# Substitutions in a minibinder against a Ruminococcus YbaK domain protein

The target was a YbaK/aminoacyl-tRNA synthetase-associated domain-containing protein from Ruminococcus.

Target sequence: MNADALLLYSYLMRQDIPFTRFCHPAYRDRTQWIQSLKKSKLEPVFPVCRVFVSTTGSFLLMLGTDAETVSPPESYAPAEPAELQQICEILHCQPHTLSPMGLLFDQEHLCRMRADSTLRQSKLLCFSPCSDTSSVLMTPEAFFQQFLPAFQHK

Starting binder sequence: SAHVANPDVPEAEAARRRKILRELAAELGPDALTAQEIDFIARVDDEDFAYVVRFLRQLVEEKRRQ

A model of the two together, with the target as the first chain:
Amino acid sequence: MNADALLLYSYLMRQDIPFTRFCHPAYRDRTQWIQSLKKSKLEPVFPVCRVFVSTTGSFLLMLGTDAETVSPPESYAPAEPAELQQICEILHCQPHTLSPMGLLFDQEHLCRMRADSTLRQSKLLCFSPCSDTSSVLMTPEAFFQQFLPAFQHK
Amino acid sequence: SAHVANPDVPEAEAARRRKILRELAAELGPDALTAQEIDFIARVDDEDFAYVVRFLRQLVEEKRRQ
């Protein structure tokens, strides 16, 4: 069990944020990840996470139902490979496990999150706990009203 | 707090925490936690450690149910 995932689950428990943990073999991409969750029979939505960088070096994570709904503010540009590696280090993840759950580890507050409002229409969301061997499932209410507010900083 | 902290935990307390974590990991399976992961978790703040132990105990109980 990955230590970062364990700390995440413990944080969610401490904050009384409802979630379900589902374990599976390691996945290498989104297609394998979605297939792994079919055994759960929960049929969650898998948000797409894209990364953008400001001229001052802050990061913006944008979540949507697919890549085409991710539109950054004009002051942000898509992250280059080196910047993607940097944000993965900050969030304790890899490119294929990149997740808003990693905001727990952003001690310097370098990352912001913008989530598309269409995600609120889902019944259940599936996130990586910065590990490719388990998944965190939570309702949009738990994500938007209980998880995200602690990490939204103006 | 919304962030994980890594305070200076006294070595005697860290050793006690590592023993607890190794015992719980043994019930979950030999690859549940690495020594490096145990060392890291042993030095988180008191409340984070308490909740890690609560969560691991919950996993042990779930495993015992099948």

All structures and effects described here were predicted by computation, not measured, and real binding may differ.

## 1. Asn6→His, Phe40→Asn and Tyr51→Leu

Following Asn6→His, Phe40→Asn and Tyr51→Leu in the binder, predicted binding was greatly reduced. In the starting design, loop residue Asn6 only grazed target Gln107, Phe40 in helix 2 lay against target Leu7, and Tyr51 in helix 3 rested on target Met13 and Arg14. The variant could not be placed reliably on the target. Losing the aromatic rings may have weakened the packing, but the effects could not be separated. The starting design remained the baseline.

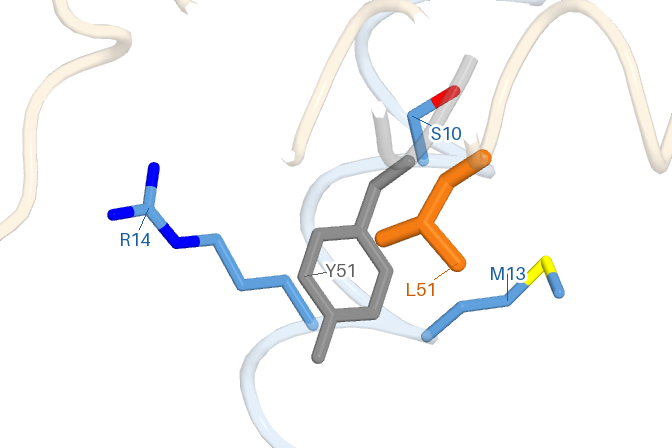
Binder Tyr51→Leu beside target Ser10, Met13 and Arg14, with the old side chain gray, the new one orange and target residues blue. Throughout, dashed lines are the polar contacts of just the one model drawn; the discussion ignores those that don't recur across predictions.

## 2. Glu47→Asp

The complex bearing Glu47→Asp was predicted to be about as tight as the baseline. At this helix 3 position, aspartate preserved both the packing and the salt bridge that glutamate had made with target Arg14. The long, flexible arginine could presumably accommodate a shorter acid. Glu47 was retained.

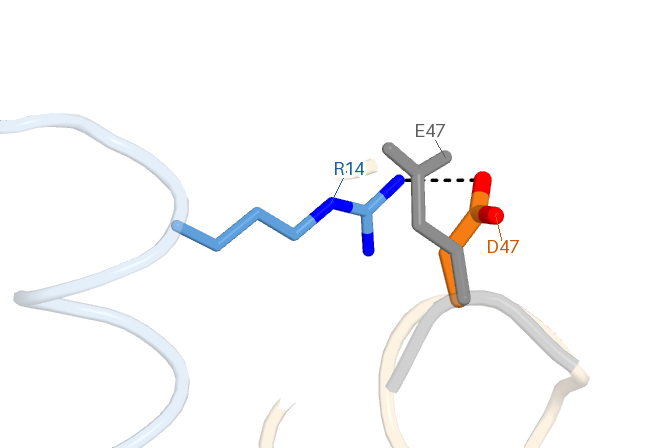
Binder Glu47→Asp with target Arg14.

## 3. Tyr51→Val

Checked in silico, Tyr51→Val looked like a major setback for binding. The tyrosine ring had covered target Met13 and Arg14, whereas the valine variant had no dependable binding mode. Valine is short, β-branched and relatively unfavorable in helices, and probably could not supply the same packing surface. The substitution was discarded.

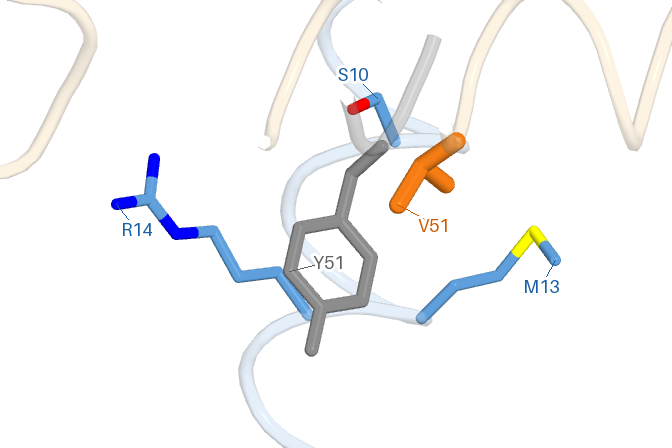
Binder Tyr51→Val with target Ser10, Met13 and Arg14.

## 4. Glu47→Lys

Following Glu47→Lys, the modelled complex showed essentially unchanged binding. Lysine still lay against target Arg14 but could not form the salt bridge, and binder Tyr51 gained contact with target Ser10. The charge at position 47 thus seemed dispensable, perhaps because binder Asp48 also paired with Arg14. The baseline was kept.

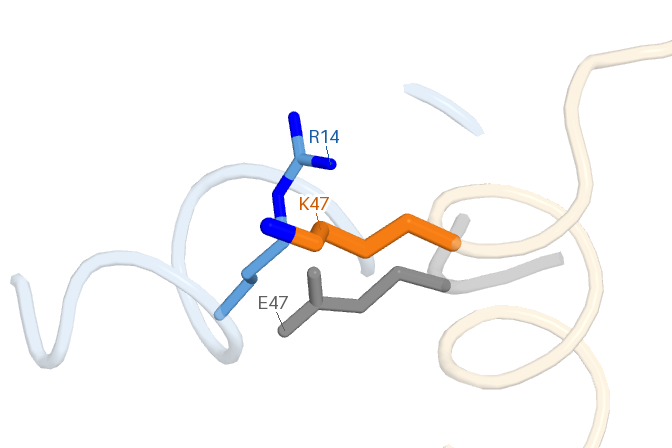
Binder Glu47→Lys with target Arg14.

## 5. Ile41→Val

Carrying Ile41→Val, the predicted complex appeared about as stable as the baseline. Isoleucine in helix 2 had packed against target Ala3, while the smaller valine only brushed target Ala3 and Leu6. Binder Leu56 also lost contact with target Met1. These contacts apparently contributed little, and the substitution was not adopted.

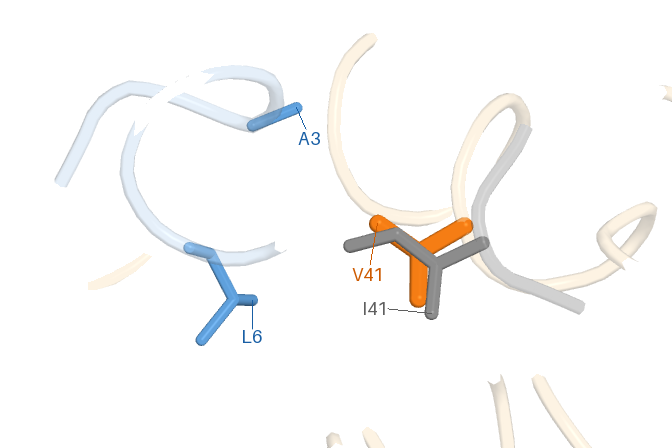
Binder Ile41→Val with target Ala3 and Leu6.

## 6. Tyr51→Arg

For Tyr51→Arg, computed binding was far lower. No credible complex emerged to replace the one in which tyrosine lay over target Met13 and Arg14. Arginine has ample length but would bring a positive charge close to Arg14. Together with the valine result, this suggested a need for a broad, uncharged ring. Tyr51 stayed.

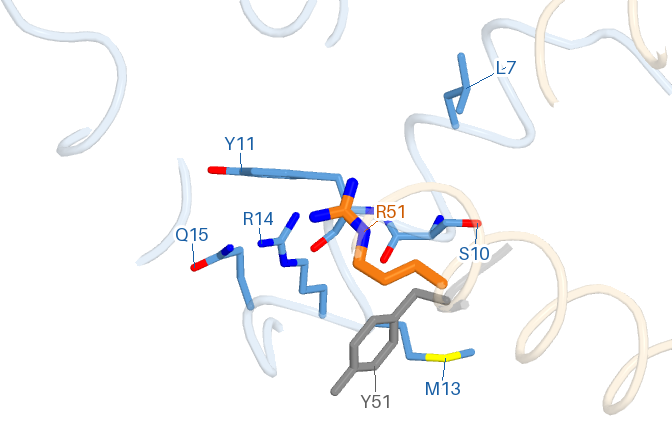
Binder Tyr51→Arg, with the variant overlaid on the earlier design's pose, near target Leu7, Ser10, Tyr11, Met13, Arg14 and Gln15.

## 7. His3→Lys, Glu37→Leu and Phe55→Ile

Following His3→Lys, Glu37→Leu and Phe55→Ile, predicted binding fell sharply. His3, in the binder's N-terminal loop, had hydrogen-bonded to target His109 and the Asp106 backbone while lying against His109 and Phe151. Glu37 in helix 2 had touched target Asn2 and Ala3 and hydrogen-bonded to the Ala3 backbone. Phe55 in helix 3 had sat among target Leu6, Tyr9 and Met13.

The variant's position on the target was uncertain. Any of these replacements could have been responsible, and none was kept.

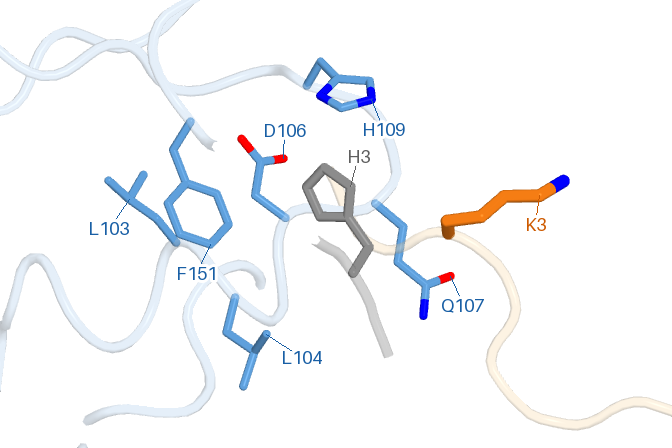
Binder His3→Lys, with the variant overlaid on the earlier design's pose, near target Leu103, Leu104, Asp106, Gln107, His109 and Phe151.

## 8. Leu33→Val, Phe40→Leu and Val52→Glu

The complex bearing Leu33→Val, Phe40→Leu and Val52→Glu was predicted to be much looser than the baseline. Loop residue Leu33 had only skimmed target Met1 and Leu6, while Phe40 had contacted target Leu7 and Val52 in helix 3 had contacted target Leu6. The variant yielded no trustworthy arrangement. Burying a carboxylate against the target's leucines was a plausible penalty, although Val52→Glu was not tested alone. The baseline stood.

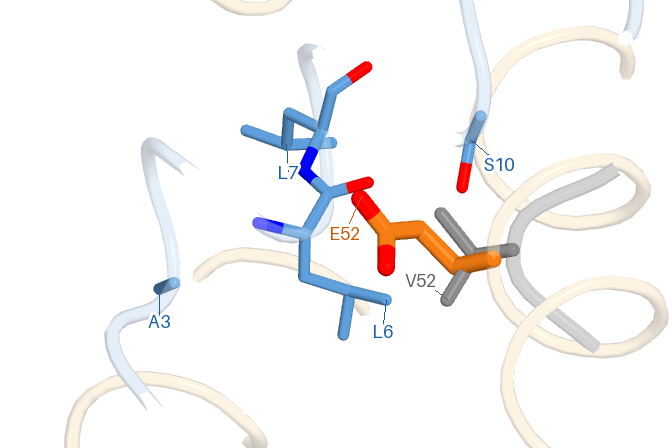
Binder Val52→Glu, with the variant overlaid on the earlier design's pose, near target Ala3, Leu6, Leu7 and Ser10.

## 9. Leu59→Met

Evaluated in silico, Leu59→Met made no appreciable difference to binding. Like leucine, methionine at this helix 3 position lay against target Met1 and the strand residue Arg21, although binder Leu56 lost its contact with Met1. The two similarly sized nonpolar side chains appeared interchangeable here, and Leu59 was retained.

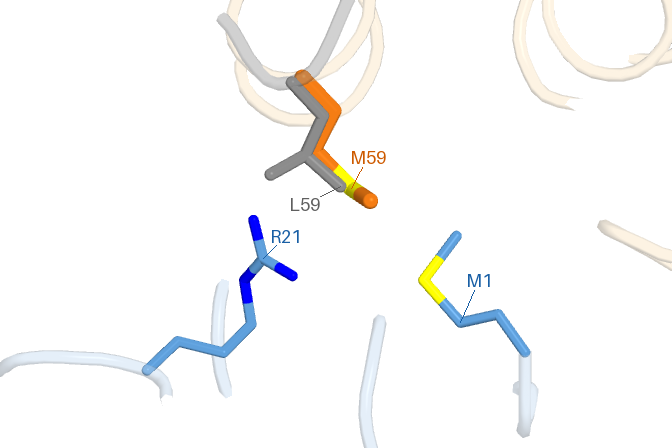
Binder Leu59→Met with target Met1 and Arg21.

## 10. Glu23→Asp

Following Glu23→Asp, the complex showed about the same predicted binding. Neither acid made persistent contact with the target from this position in helix 1. Elsewhere, binder Glu37 lost its hydrogen bond to the target Ala3 backbone and binder Leu59 parted from target Arg21, with no evident cost. The substitution was not carried forward.

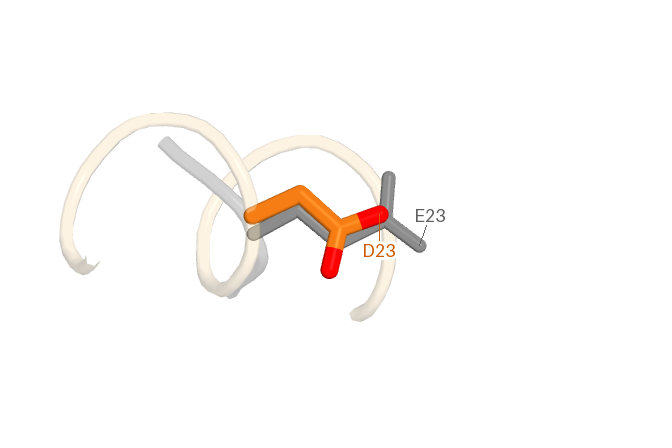
Binder Glu23→Asp, with no target residue close enough to be drawn.

## 11. Val52→Thr

Carrying Val52→Thr, the modelled complex appeared no more or less stable than the baseline. Threonine, similar in shape to valine, kept the packing against target Leu6 and added hydrogen bonding to target Ser10. Meanwhile, binder Ala2 left target Phe151, and binder His3 lost its hydrogen bond and packing with target His109. Gains and losses may have offset each other. Val52 remained.

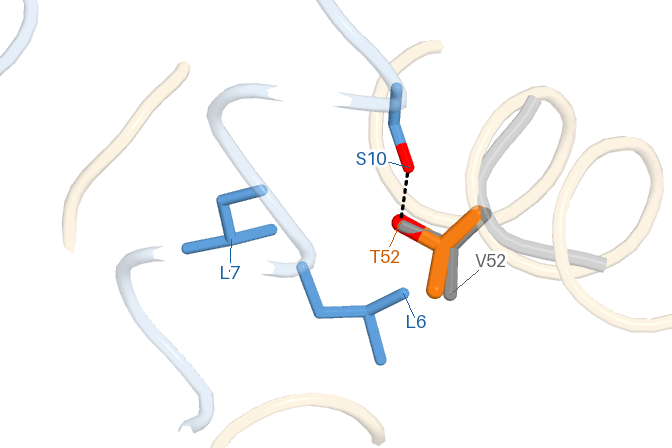
Binder Val52→Thr with target Leu6, Leu7 and Ser10.

## 12. Tyr51→Trp

For Tyr51→Trp, predicted binding was far higher. Tryptophan lay against the same target residues as tyrosine, Met13 and Arg14, so no new partner explained the gain. Its larger ring probably covered the methionine more fully and offered a better surface for the arginine, consistent with the poor showing of valine and arginine at this position.

The improvement came even though binder Ala2 lost contact with target Phe151 and binder His3 disengaged from target His109. This variant became the baseline.

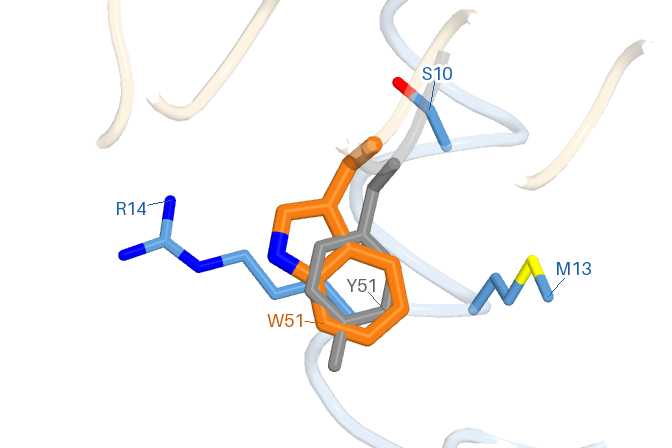
Binder Tyr51→Trp with target Ser10, Met13 and Arg14.

## 13. Ile41→Leu

Following Ile41→Leu, predicted binding was enhanced. In the Trp51 baseline, Ile41 had lain against target Leu7. Leucine reached both Leu7 and Ala3, and binder Val52 also gained contact with Leu7. Leucine branches farther from the backbone than isoleucine or valine, which may have fitted this nonpolar face of the target's N-terminal helix better. Leu41 was carried forward.

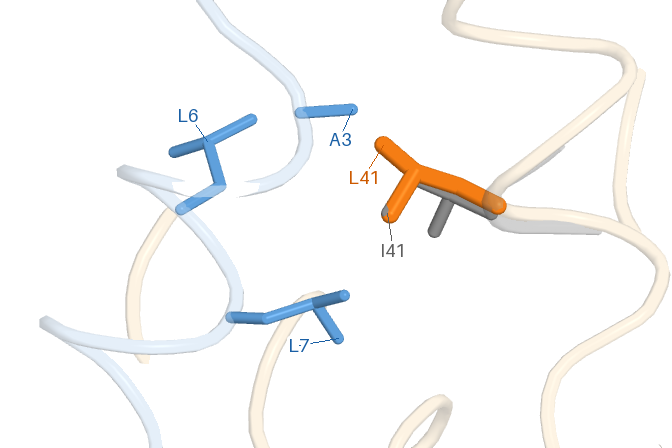
Binder Ile41→Leu with target Ala3, Leu6 and Leu7.

## 14. Glu37→Ile, Glu47→Phe and Leu59→Trp

The complex bearing Glu37→Ile, Glu47→Phe and Leu59→Trp was predicted to be much looser than the baseline. Ile37 kept contact with target Asn2 but not Ala3, and Phe47 lay against target Arg14 without the salt bridge. Trp59 reached target Cys23 in addition to Met1 and Arg21. Target Arg21 also gained packing from binder Phe55 and a salt bridge from binder Glu62.

However, the backbone hydrogen bond between binder Ala32 and target Met1 disappeared, binder Phe40 left target Leu7, and binder Leu41 left target Ala3. The binder may have shifted toward Arg21 at the expense of its hold on the target helix, but no single substitution could be blamed. All were discarded.

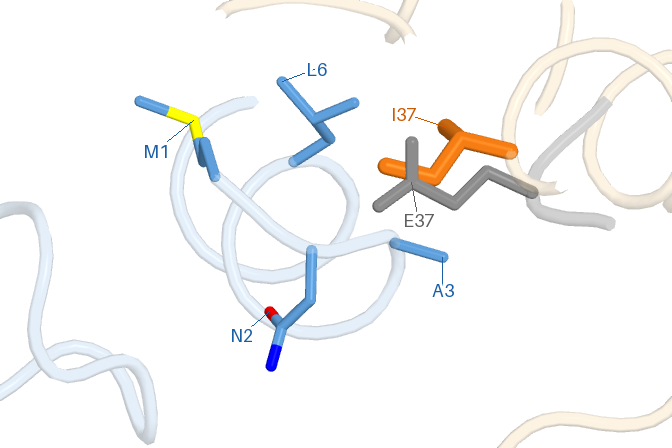
Binder Glu37→Ile with target Met1, Asn2, Ala3 and Leu6.

## 15. Phe40→Arg

Checked in silico, Phe40→Arg looked like an improvement in binding. Phenylalanine had packed against target Ala3 and Leu7. Arginine instead formed a salt bridge with target Asp4 and a hydrogen bond with His92 in a target loop. Its long, charged side chain apparently gained more from these polar neighbors than the ring had from the nonpolar patch. Arg40 entered the baseline.

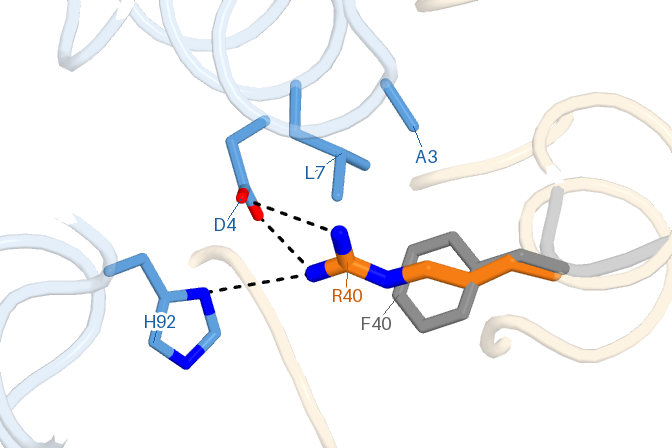
Binder Phe40→Arg with target Ala3, Asp4, Leu7 and His92.

## 16. Ala5→Gly

Following Ala5→Gly, the computed complex showed essentially unaltered binding. Neither residue engaged the target consistently from this position in the N-terminal loop, and the added flexibility of glycine had no evident consequence. Ala5 was retained.

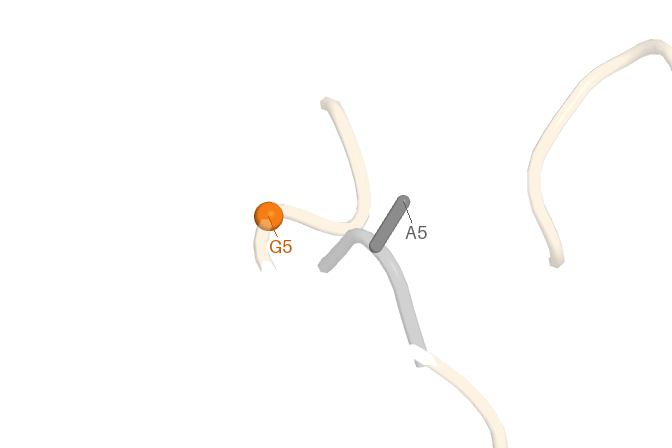
Binder Ala5→Gly, with no target residue close enough to be drawn.

## 17. His3→Tyr, Val4→Ile and Arg18→Lys

Carrying His3→Tyr, Val4→Ile and Arg18→Lys, the predicted complex appeared more stable than the baseline. In that baseline, His3 had no lasting target contact and Val4 merely grazed target Gln107. Tyr3 now lay against target Asp106, His109 and Phe151. Ile4 nestled against target Leu7, Leu104 and Phe105, and its backbone hydrogen-bonded to Gln107 and to the Leu104 backbone. Binder Ala2 regained target Phe151, and binder Val44 met target Leu7.

Position 18, in helix 1, stayed out of the interface before and after. The larger side chains at positions 3 and 4 therefore probably anchored the loop, although no substitution was tested separately. All three were carried forward.

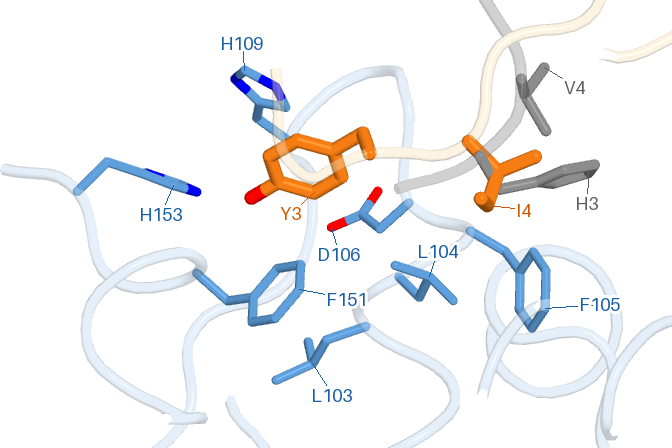
Binder His3→Tyr and Val4→Ile, with the old binder overlaid on the new pose, near target Leu103, Leu104, Phe105, Asp106, His109, Phe151 and His153.

## 18. Ala35→Pro, Arg40→Lys and Trp51→Tyr

For Ala35→Pro, Arg40→Lys and Trp51→Tyr together, predicted binding was far lower. Position 35 in helix 2 had no stable target contact as either residue. Lys40 kept the salt bridge to target Asp4 and touched Ala3, but lacked the hydrogen bond to His92. Tyr51 still lay on target Met13 and Arg14 and added a backbone hydrogen bond to Ser10.

Round 12 pointed to the loss of tryptophan as a likely contributor, although the lysine and proline may also have mattered. The baseline was kept.

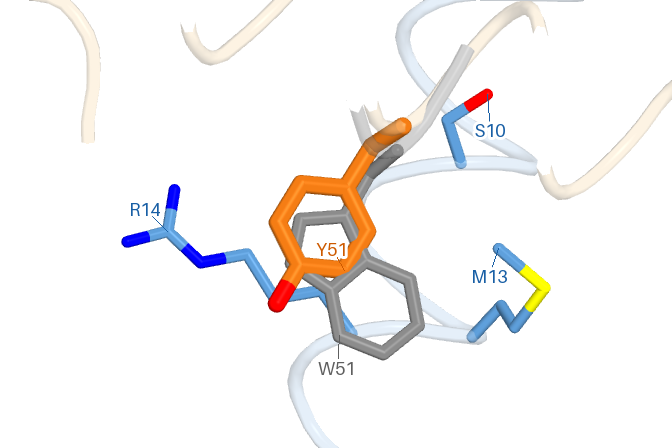
Binder Trp51→Tyr with target Ser10, Met13 and Arg14.

## Final design and the target's preferences

The best design came from round 17 and carried His3→Tyr, Val4→Ile, Arg18→Lys, Phe40→Arg, Ile41→Leu and Tyr51→Trp. Its interface was modelled with confidence, and its predicted binding far exceeded that of the starting design.

Final binder sequence: SAYIANPDVPEAEAARRKKILRELAAELGPDALTAQEIDRLARVDDEDFAWVVRFLRQLVEEKRRQ

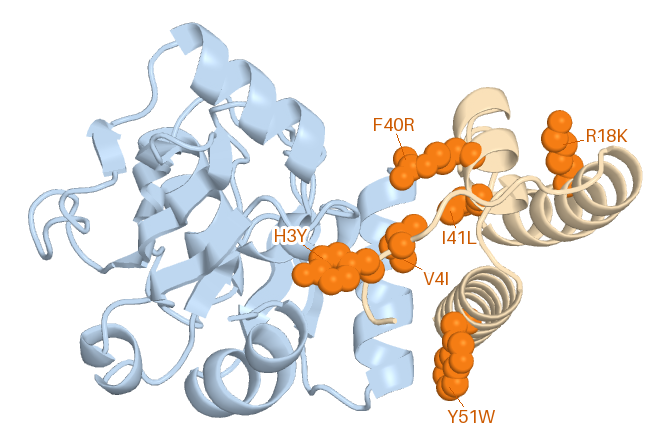
The final complex, with the target pale blue, the binder pale orange and the side chains that differ from the start as orange spheres.

The predictions favored close coverage of the target's N-terminal helix, above all by a large aromatic residue at binder position 51, where tryptophan lay over target Met13 and Arg14. They also favored leucine at position 41, against target Ala3 and Leu7, and arginine at position 40, reaching target Asp4 and His92. Binder Val52, Phe55 and Leu56 completed the nonpolar face over target Leu6, Leu7, Tyr9 and Met13. At a second patch, around target Leu104, Phe105, His109 and Phe151, the favored design had an aromatic residue at binder position 3 and a branched hydrophobic one at position 4.

Binder position 47 tolerated either charge, position 52 accepted threonine and position 59 accepted methionine, all without predicted gain. The clearest choices to avoid were a small or positively charged side chain at position 51. More tentatively, since the evidence came from combined substitutions, the predictions argued against an acid at position 52, removal of the ring at position 55, and extra contacts near target Arg21 gained at the expense of those around target Met1, Ala3 and Leu7.